Mutations in an antibody Fv designed against a Leuconostoc Xre-family regulator

The starting design was an antibody Fv modelled against a transcriptional regulator of the Xre family from Leuconostoc, with its heavy and light chains spread over a patch of helices and loops. Every structure here was a prediction, and each effect on binding was estimated from the modelled interface, not measured.

Target sequence, possibly one domain of the protein: MTLKINEKIDEKLNRINKTWYWLSKKSGISLGTLYPIKSGARTQITFSTMEKIADALDVSLDEFRTKK

Starting design: VH: QVQLVQSGAEVKKPGASVKVSCKASGYTFTTHVINWMRQAPGQGLEWMGWIDPDEAETTYADKFQGRVTFTLDTSISTAYMELSRLRSDDTAVYYCARLPSNDPSDTREYWGQGTLVTVSS VL: DVVMTQSPLSLPVTLGQPASISCRSSQSLQEEDGIPDLHWYLQKPGQSPQLLIYLASNRASGVPDRFSGSGSGTDFTLKISRVEAEDVGVYYCMQDFKTPSTFGQGTKLEIK

A model of the two together, with the target as the first chain:
Amino acid sequence: MTLKINEKIDEKLNRINKTWYWLSKKSGISLGTLYPIKSGARTQITFSTMEKIADALDVSLDEFRTKK
Amino acid sequence: QVQLVQSGAEVKKPGASVKVSCKASGYTFTTHVINWMRQAPGQGLEWMGWIDPDEAETTYADKFQGRVTFTLDTSISTAYMELSRLRSDDTAVYYCARLPSNDPSDTREYWGQGTLVTVSS
Amino acid sequence: DVVMTQSPLSLPVTLGQPASISCRSSQSLQEEDGIPDLHWYLQKPGQSPQLLIYLASNRASGVPDRFSGSGSGTDFTLKISRVEAEDVGVYYCMQDFKTPSTFGQGTKLEIK
């Protein structure tokens, strides 16, 4: 019942009124890498990629942890 | 409807500066980055950079670094591009463009109508 | 900078016939597990450019399904299944994988 990673990222982007394109430019991650994450086609994301996303969103990596 | 309306054509002498405006309507101005491009007569498109209207964060193509400045007036939903120390090869049509939203049902980019800047002695 | 090379540069087409435009980049436009940051634009005569295809193969909103894009790595293709009079203009590929974003030199499509 835990939000998927793409839904958590969407939720945070909506809260700060930003787009996935903005996330791409802010994080330095290409949109072609982010698009499969956004669509849900890719659910396993490297620590490095998640760290860049969290830094761009100014949030802790803990906000993306799945429930144990 | 989303619309970007640019300022009118300008004629400038070498060494002068030009400031092109881009007024946005039909959406919340701060939600999308604005890109700037140019197109010399009979030539292809060239990317100049982008600005995030929410934070005024900018990225400039290296070719224009030091000559171009992107600014904003958020109270009138308007972006500006100023290009200084103009040369004859800066003669071009200048465009602003807004990238698509997160909404998968609206993946259009929206472009201004273009502003012709002519630099001649 | 990433160099984008289009062919042909001039493309006369009979109305109703298919058209194909090639775009090649000087380096890969994708990471191993990503899709390419390659986009296609049409600039109709006297108009601003309009986005047709984003991320190599996705049609932008309002673009007819006679337009399709394909390719990966460094080689990309835009296809029009049946050319209509409204398709006249200059087609550009563009990469947004590396800064600065760069465009191909354009392909002028005309009805012969």

Binder residues carry H: or L: for the heavy or light chain, and target residues have no prefix. Numbering is sequential along each chain and follows no antibody scheme.

Acidic side chains met the target's basic ones: H:Asp52 and H:Asp54 paired with Lys18, H:Glu57 with Lys26, L:Asp96 with Lys25, and L:Asp33 with Arg42. H:Val33 and H:Leu99 lay against Tyr21, and H:Trp50 against Lys25. The light chain covered much of the stretch from Ser30 to Tyr35. This design was the first baseline, the best design so far against which a candidate was compared.

With tryptophan in place of L:Asp37, the first candidate was expected to be a weaker binder. The aspartate, in CDR-L1, had rested against Leu31 and hydrogen-bonded to the backbone of Leu31 and Gly32, at the start of a helix. An indole cannot accept such bonds as a carboxylate does, a plausible cause, though the mutant could not be placed reliably.

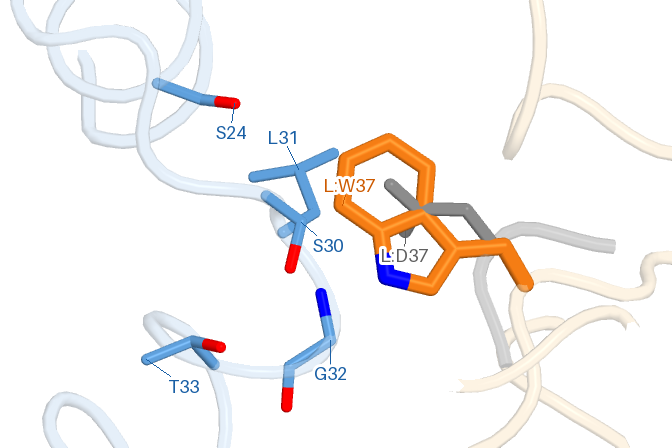
Tryptophan (orange) in place of L:Asp37 (gray), with target residues including Ser30, Leu31 and Gly32 in blue. Throughout, dashed lines are the polar contacts of just the one model drawn; the text goes by what most predictions agree on, which may be fewer bonds.

Arginine in place of L:Asp37 also reduced predicted binding. No dependable model of its contacts emerged. The exposed backbone amides at the start of a helix generally favor a nearby negative charge, so a long cation was probably a poor match.

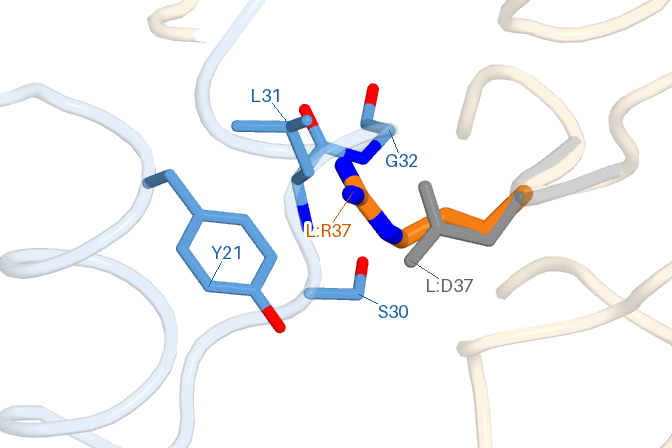
Arginine in place of L:Asp37, laid onto the earlier design's pose near Tyr21, Ser30, Leu31 and Gly32.

Phenylalanine in place of H:Asn102, in CDR-H3, improved predicted binding. The asparagine had touched Thr19 and hydrogen-bonded to the Trp20 backbone, while its own backbone bonded to Lys38. The ring instead settled against Leu31 and Tyr35. Elsewhere H:Ser101 took over the Thr19 contact, and L:Glu31 lost a hydrogen bond to Thr33. Covering nonpolar surface apparently outweighed the lost polar contacts, and this candidate became the baseline.

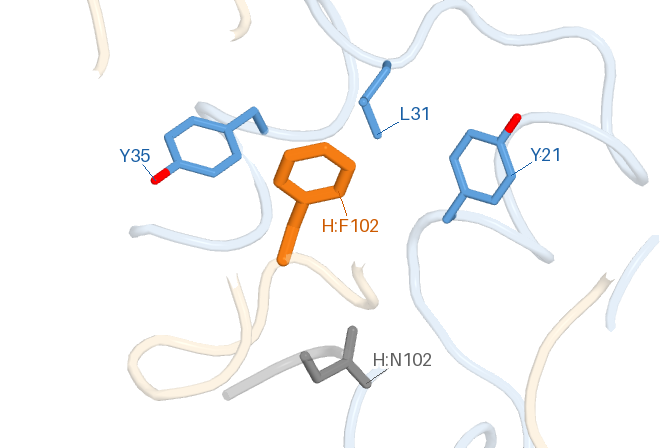
Phenylalanine in place of H:Asn102 near Tyr21, Leu31 and Tyr35, with the old binder laid onto the new pose.

Glutamine in place of H:Thr30 left predicted binding unchanged. This CDR-H1 threonine had only grazed Asn17 and Lys18, and glutamine merely brushed Lys18, so neither side chain seemed to contribute much. Although L:Glu31 regained its bond to Thr33, the mutation was not kept.

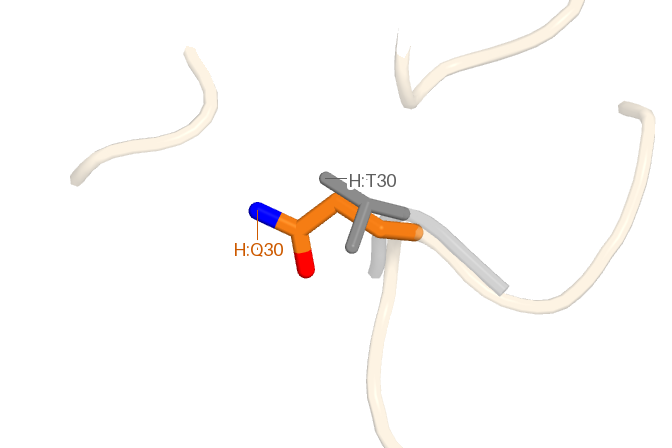
Glutamine in place of H:Thr30, with no target residue near enough to be drawn.

With glutamate in place of H:Asp103, predicted binding stayed about the same. The CDR-H3 aspartate had formed a salt bridge with Lys38 while sitting near the like charge of Asp10. Glutamate stayed near Asp10 and lost the bridge, but hydrogen bonds appeared from the H:Phe102 backbone to Lys38 and from L:Tyr54 to Tyr35. These changes may have cancelled out, and the baseline stood.

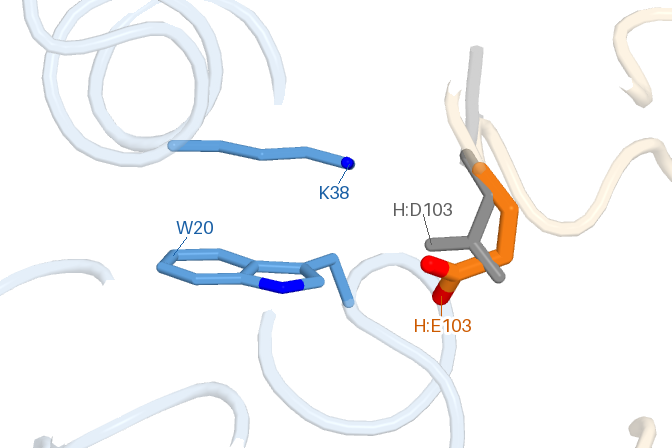
Glutamate in place of H:Asp103, beside Trp20 and Lys38.

Proline in place of L:Asp33, in CDR-L1, made no appreciable difference to predicted binding. Proline still leaned on Arg42 but could not keep the salt bridge. Meanwhile H:Phe102 gained contact with Lys38, and L:Glu31 bonded to Thr33. The bridge seemed dispensable, or at least replaceable, but the proline was not carried forward.

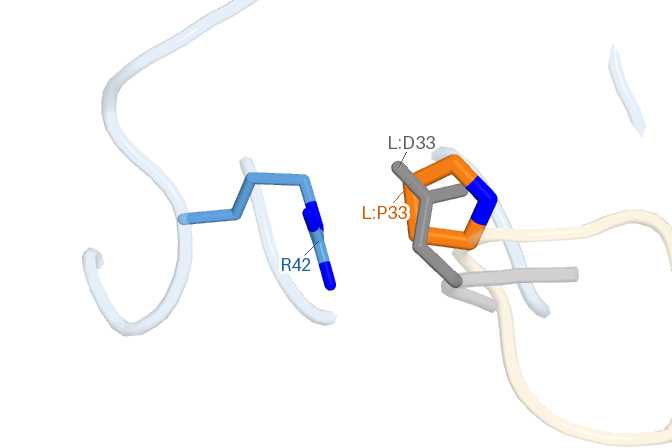
Proline in place of L:Asp33, next to Arg42.

The next candidate had aspartate in place of H:Ser101, and its predicted binding was unchanged. Both side chains rested on Thr19, and the added charge in CDR-H3 found no partner. Serine stayed.

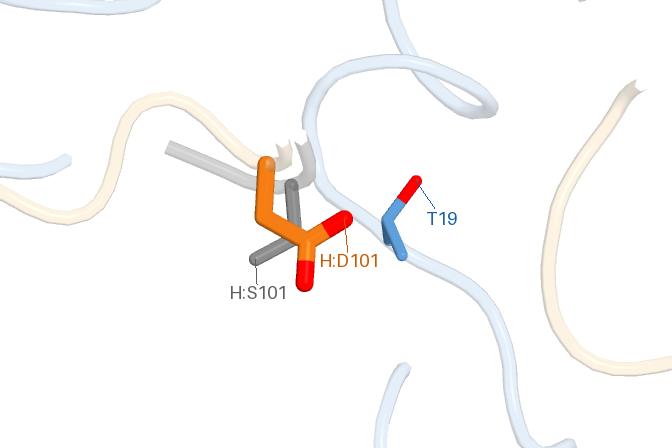
Aspartate in place of H:Ser101, beside Thr19.

Isoleucine in place of L:Asp37 greatly reduced predicted binding. In the baseline, the aspartate touched Leu31 and hydrogen-bonded to its backbone, whereas the mutant's position on the target was uncertain. A nonpolar side chain might look suitable beside a leucine, but the result suggested that the polar bond mattered more.

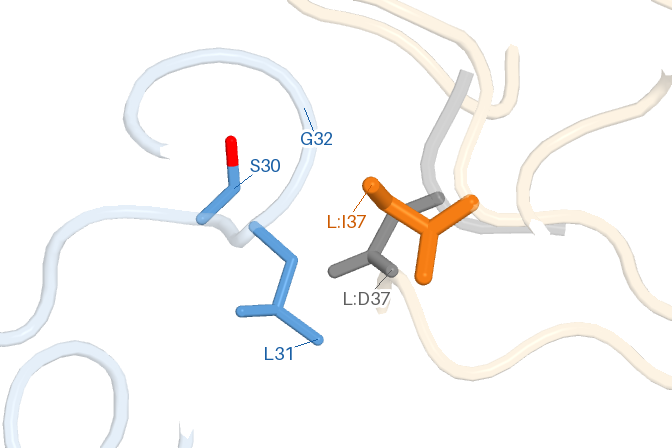
Isoleucine in place of L:Asp37, with Ser30, Leu31 and Gly32.

Aspartate in place of H:Glu55, in CDR-H2, gave a candidate expected to be a stronger binder. The glutamate had made no consistent contact, while the shorter aspartate formed a salt bridge with Lys26. H:Asp52 also switched its bridge from Lys18 to Lys26, and the H:Thr30 backbone gained a hydrogen bond to Lys18. With the charge unaltered, the benefit probably came from how the loop's acids were arranged around the lysines. This became the baseline.

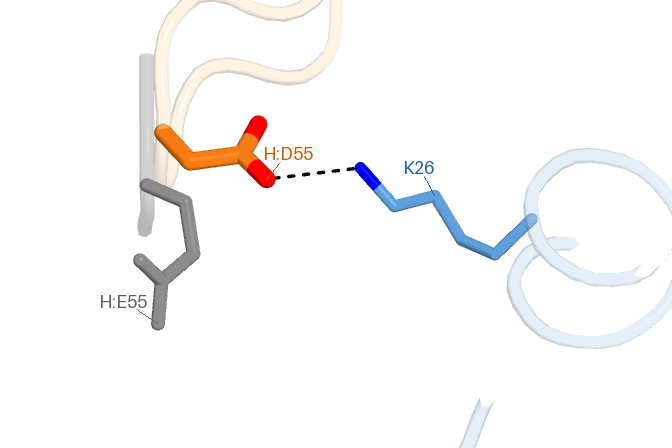
Aspartate in place of H:Glu55, near Lys26.

With glutamate in place of H:Asp54, predicted binding was reduced. The aspartate had both lain against Lys18 and formed a salt bridge with it. Glutamate kept the contact without the bridge, as though the extra methylene carried its charge out of position. A renewed bridge from H:Asp52 to Lys18 evidently did not compensate.

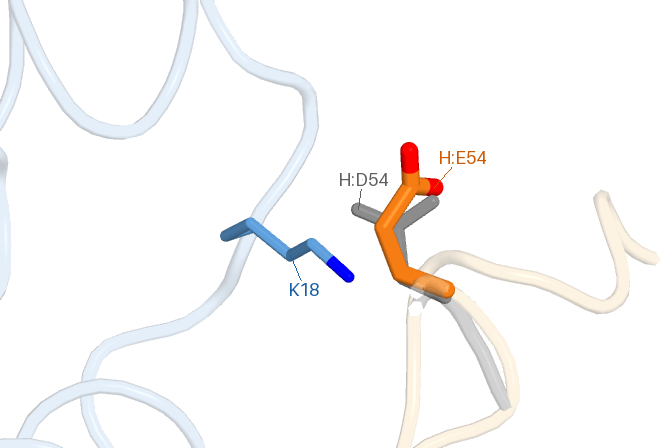
Glutamate in place of H:Asp54, beside Lys18.

Asparagine in place of H:Asp54 was likewise expected to make a weaker binder. The neutral amide left Lys18 to touch Asn17 and bond to the backbone of Ile16 and Asn17. H:Asp52, H:Asp55 and H:Glu57 all gained bridges to Lys18, but CDR-H1 lost the contacts of H:Thr30 with Lys18, H:Thr31 with Asn17, and H:His32 with Thr19. The position appeared to need both the charge and the length of aspartate, which was retained.

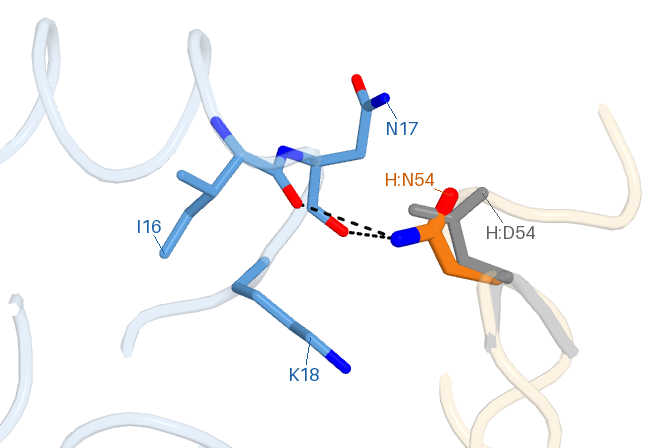
Asparagine in place of H:Asp54 near Ile16, Asn17 and Lys18, with the old binder laid onto the new pose.

Serine in place of L:Leu55 reduced predicted binding sharply. This CDR-L2 leucine had covered Leu31 and Tyr35, the same patch that H:Phe102 reached. The serine complex was too uncertain to interpret, but a small polar side chain would presumably leave that surface poorly covered.

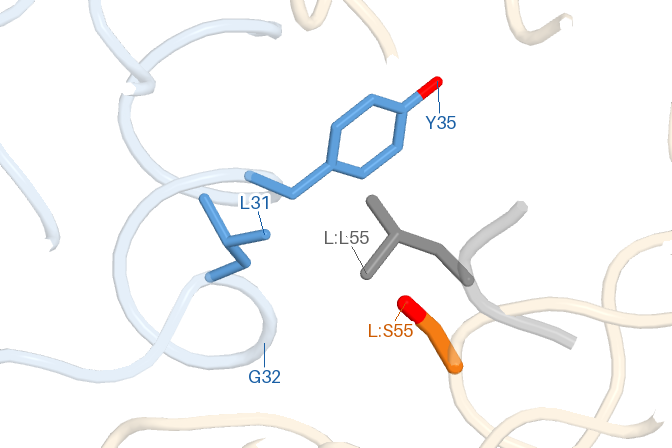
Serine in place of L:Leu55, with Leu31, Gly32 and Tyr35.

With asparagine in place of H:Thr31, predicted binding improved, and the mutation joined the baseline. Old and new side chains alike lay against Asn17, while H:His32 lost contact with Thr19 and H:Asp54 lost its close packing with Lys18, keeping the salt bridge. The contacts did not explain this gain in CDR-H1.

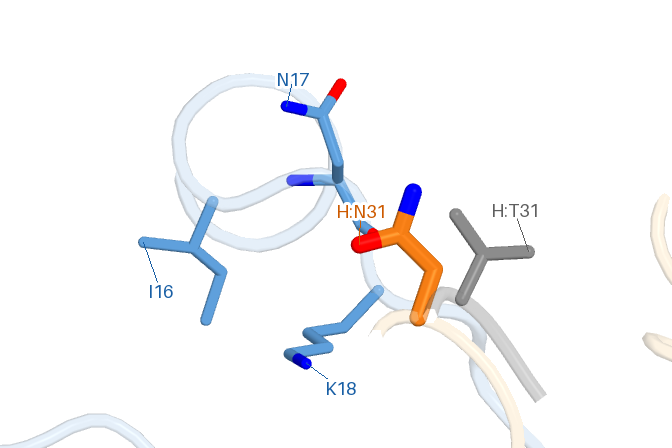
Asparagine in place of H:Thr31, near Ile16, Asn17 and Lys18.

A candidate with serine in place of L:Phe97 was expected to be a weaker binder. The CDR-L3 ring had rested on Ser30, and serine made no lasting contact with the target. L:Asp33 also lost its packing and salt bridge with Arg42, so the ring may have helped to seat the light chain more broadly.

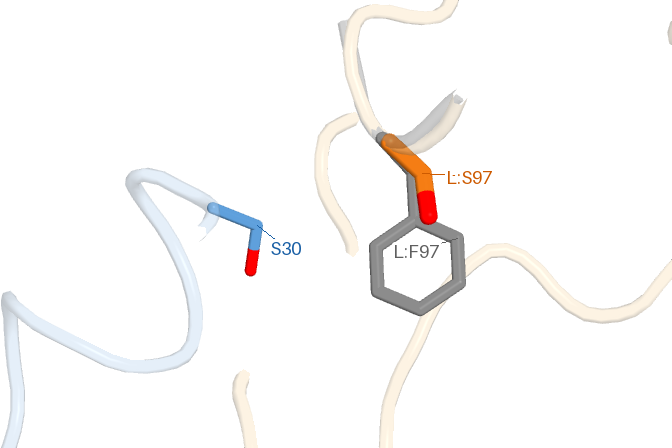
Serine in place of L:Phe97, near Ser30.

Glutamate in place of H:Trp50 brought a large reduction in predicted binding. On paper the exchange in CDR-H2 looked attractive: glutamate kept the contact with Lys25 and added a salt bridge to it, H:Asp54 closed in on Lys18 again, and L:Glu31 bonded to Ser30 and Thr33. However, H:Asn35 lost a hydrogen bond to Tyr21, and H:Asp52 lost its packing and bridge with Lys26. The indole's bulk probably supported the neighbouring contacts in a way that a charge pair could not.

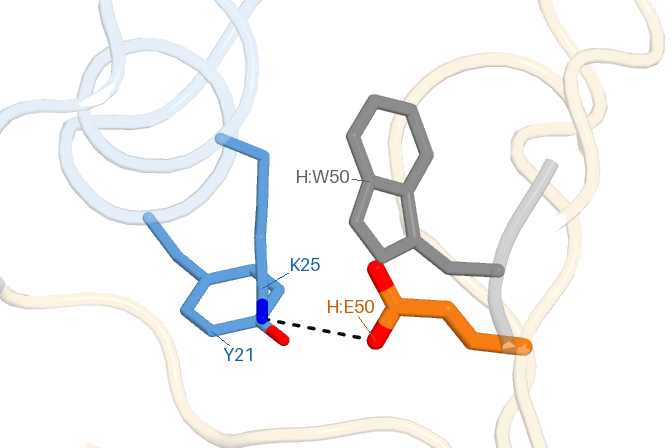
Glutamate in place of H:Trp50, with Tyr21 and Lys25.

Glutamate in place of H:Asp55, a return to the starting residue, reduced predicted binding. This time glutamate did form a salt bridge with Lys26, but H:Asp52 left Lys26 for Lys18. Added packing of H:Asp54 with Lys18 and L:Tyr54 with Tyr35 did not make up the difference. The advantage of H:Asp55 therefore seemed to lie less in its own bridge than in letting H:Asp52 share Lys26.

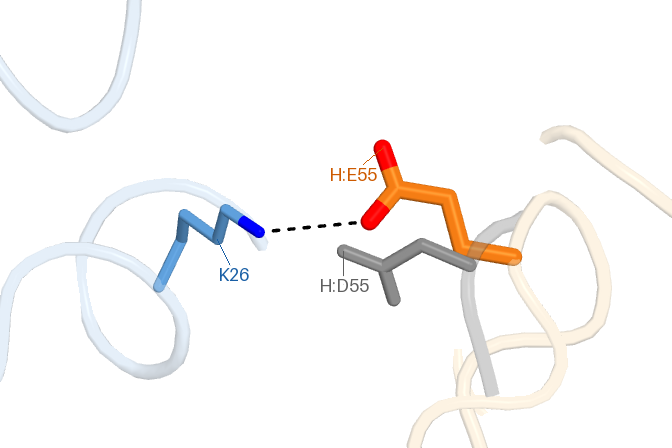
Glutamate in place of H:Asp55, beside Lys26.

Isoleucine in place of H:Val33 was expected to give a stronger binder. The CDR-H1 valine had sat against Tyr21 and Trp22, and isoleucine held those contacts while reaching Lys25 as well. Its extra carbon probably filled a little spare room against the helix while preserving the branched shape. This candidate became the baseline.

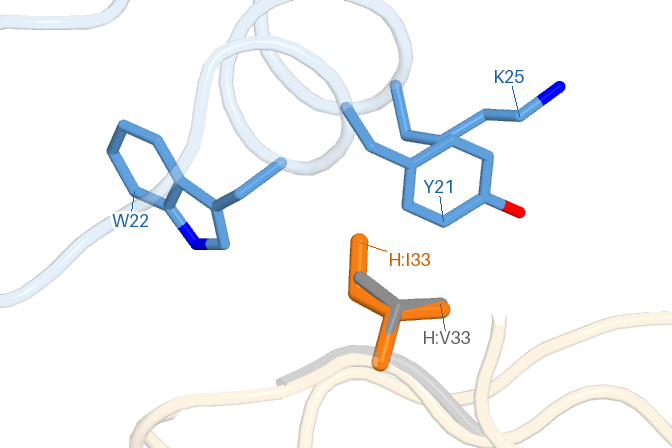
Isoleucine in place of H:Val33, with Tyr21, Trp22 and Lys25.

Tryptophan in place of L:Asp37, tried again on this baseline, greatly reduced predicted binding. Here the aspartate had bonded to Ser30 as well as to the backbone of Leu31 and Gly32, and still rested on Leu31. Once more the mutant gave no trustworthy complex, suggesting that the heavy-chain gains could not substitute for this light-chain anchor.

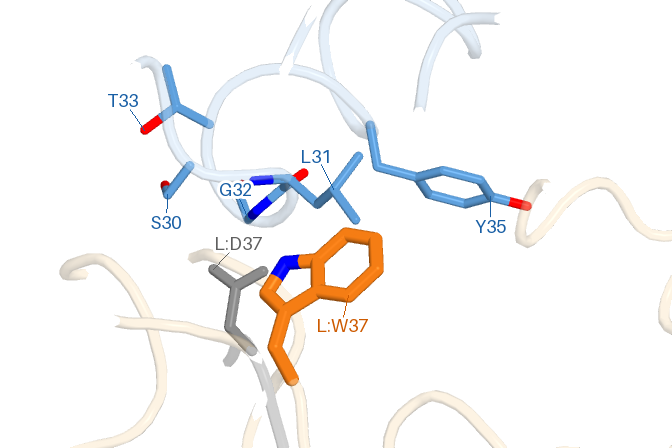
Tryptophan in place of L:Asp37, near Ser30, Leu31, Gly32, Thr33 and Tyr35.

The best design overall combined asparagine in place of H:Thr31, isoleucine in place of H:Val33, aspartate in place of H:Glu55 and phenylalanine in place of H:Asn102, with the light chain unaltered. It was expected to be a far stronger binder than the start, and its interface was predicted with confidence.

Final design: VH: QVQLVQSGAEVKKPGASVKVSCKASGYTFTNHIINWMRQAPGQGLEWMGWIDPDDAETTYADKFQGRVTFTLDTSISTAYMELSRLRSDDTAVYYCARLPSFDPSDTREYWGQGTLVTVSS VL: DVVMTQSPLSLPVTLGQPASISCRSSQSLQEEDGIPDLHWYLQKPGQSPQLLIYLASNRASGVPDRFSGSGSGTDFTLKISRVEAEDVGVYYCMQDFKTPSTFGQGTKLEIK

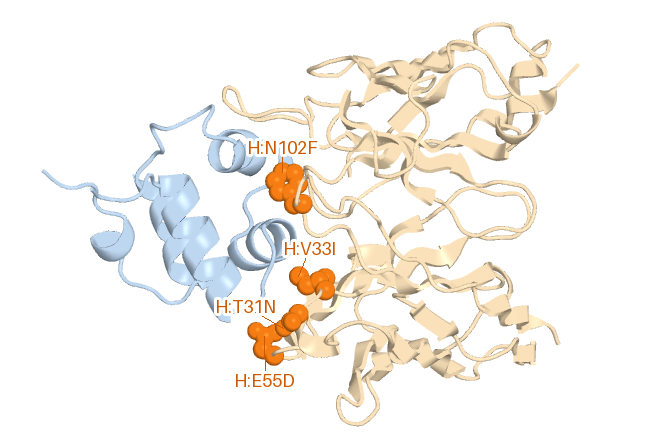
The whole final complex, with the target pale blue, the binder pale orange, and side chains that differ from the start as orange spheres.

Taken together, the predictions favored nonpolar cover on the target's helices. H:Phe102 and L:Leu55 shared Leu31 and Tyr35, with the phenylalanine also reaching Trp20 and Lys38. H:Ile33 fitted against Tyr21, Trp22 and Lys25, and the aromatic rings of H:Trp50 and L:Phe97 lay on Lys25 and Ser30 respectively. Asparagine was preferred to threonine at H:31, for no evident reason.

The predictions also favored short, well-placed acids: L:Asp37 at the backbone of Leu31 and Gly32, H:Asp54 at Lys18, and H:Asp55 alongside H:Asp52 at Lys26. Positions H:30, H:101, H:103 and L:33 each tolerated the one mutation tried there. The changes to avoid, by these models, were lengthening H:Asp54 or H:Asp55, neutralizing H:Asp54, trading the large nonpolar side chains for serine or an extra salt bridge, and putting a bulky, nonpolar or positive side chain in place of L:Asp37.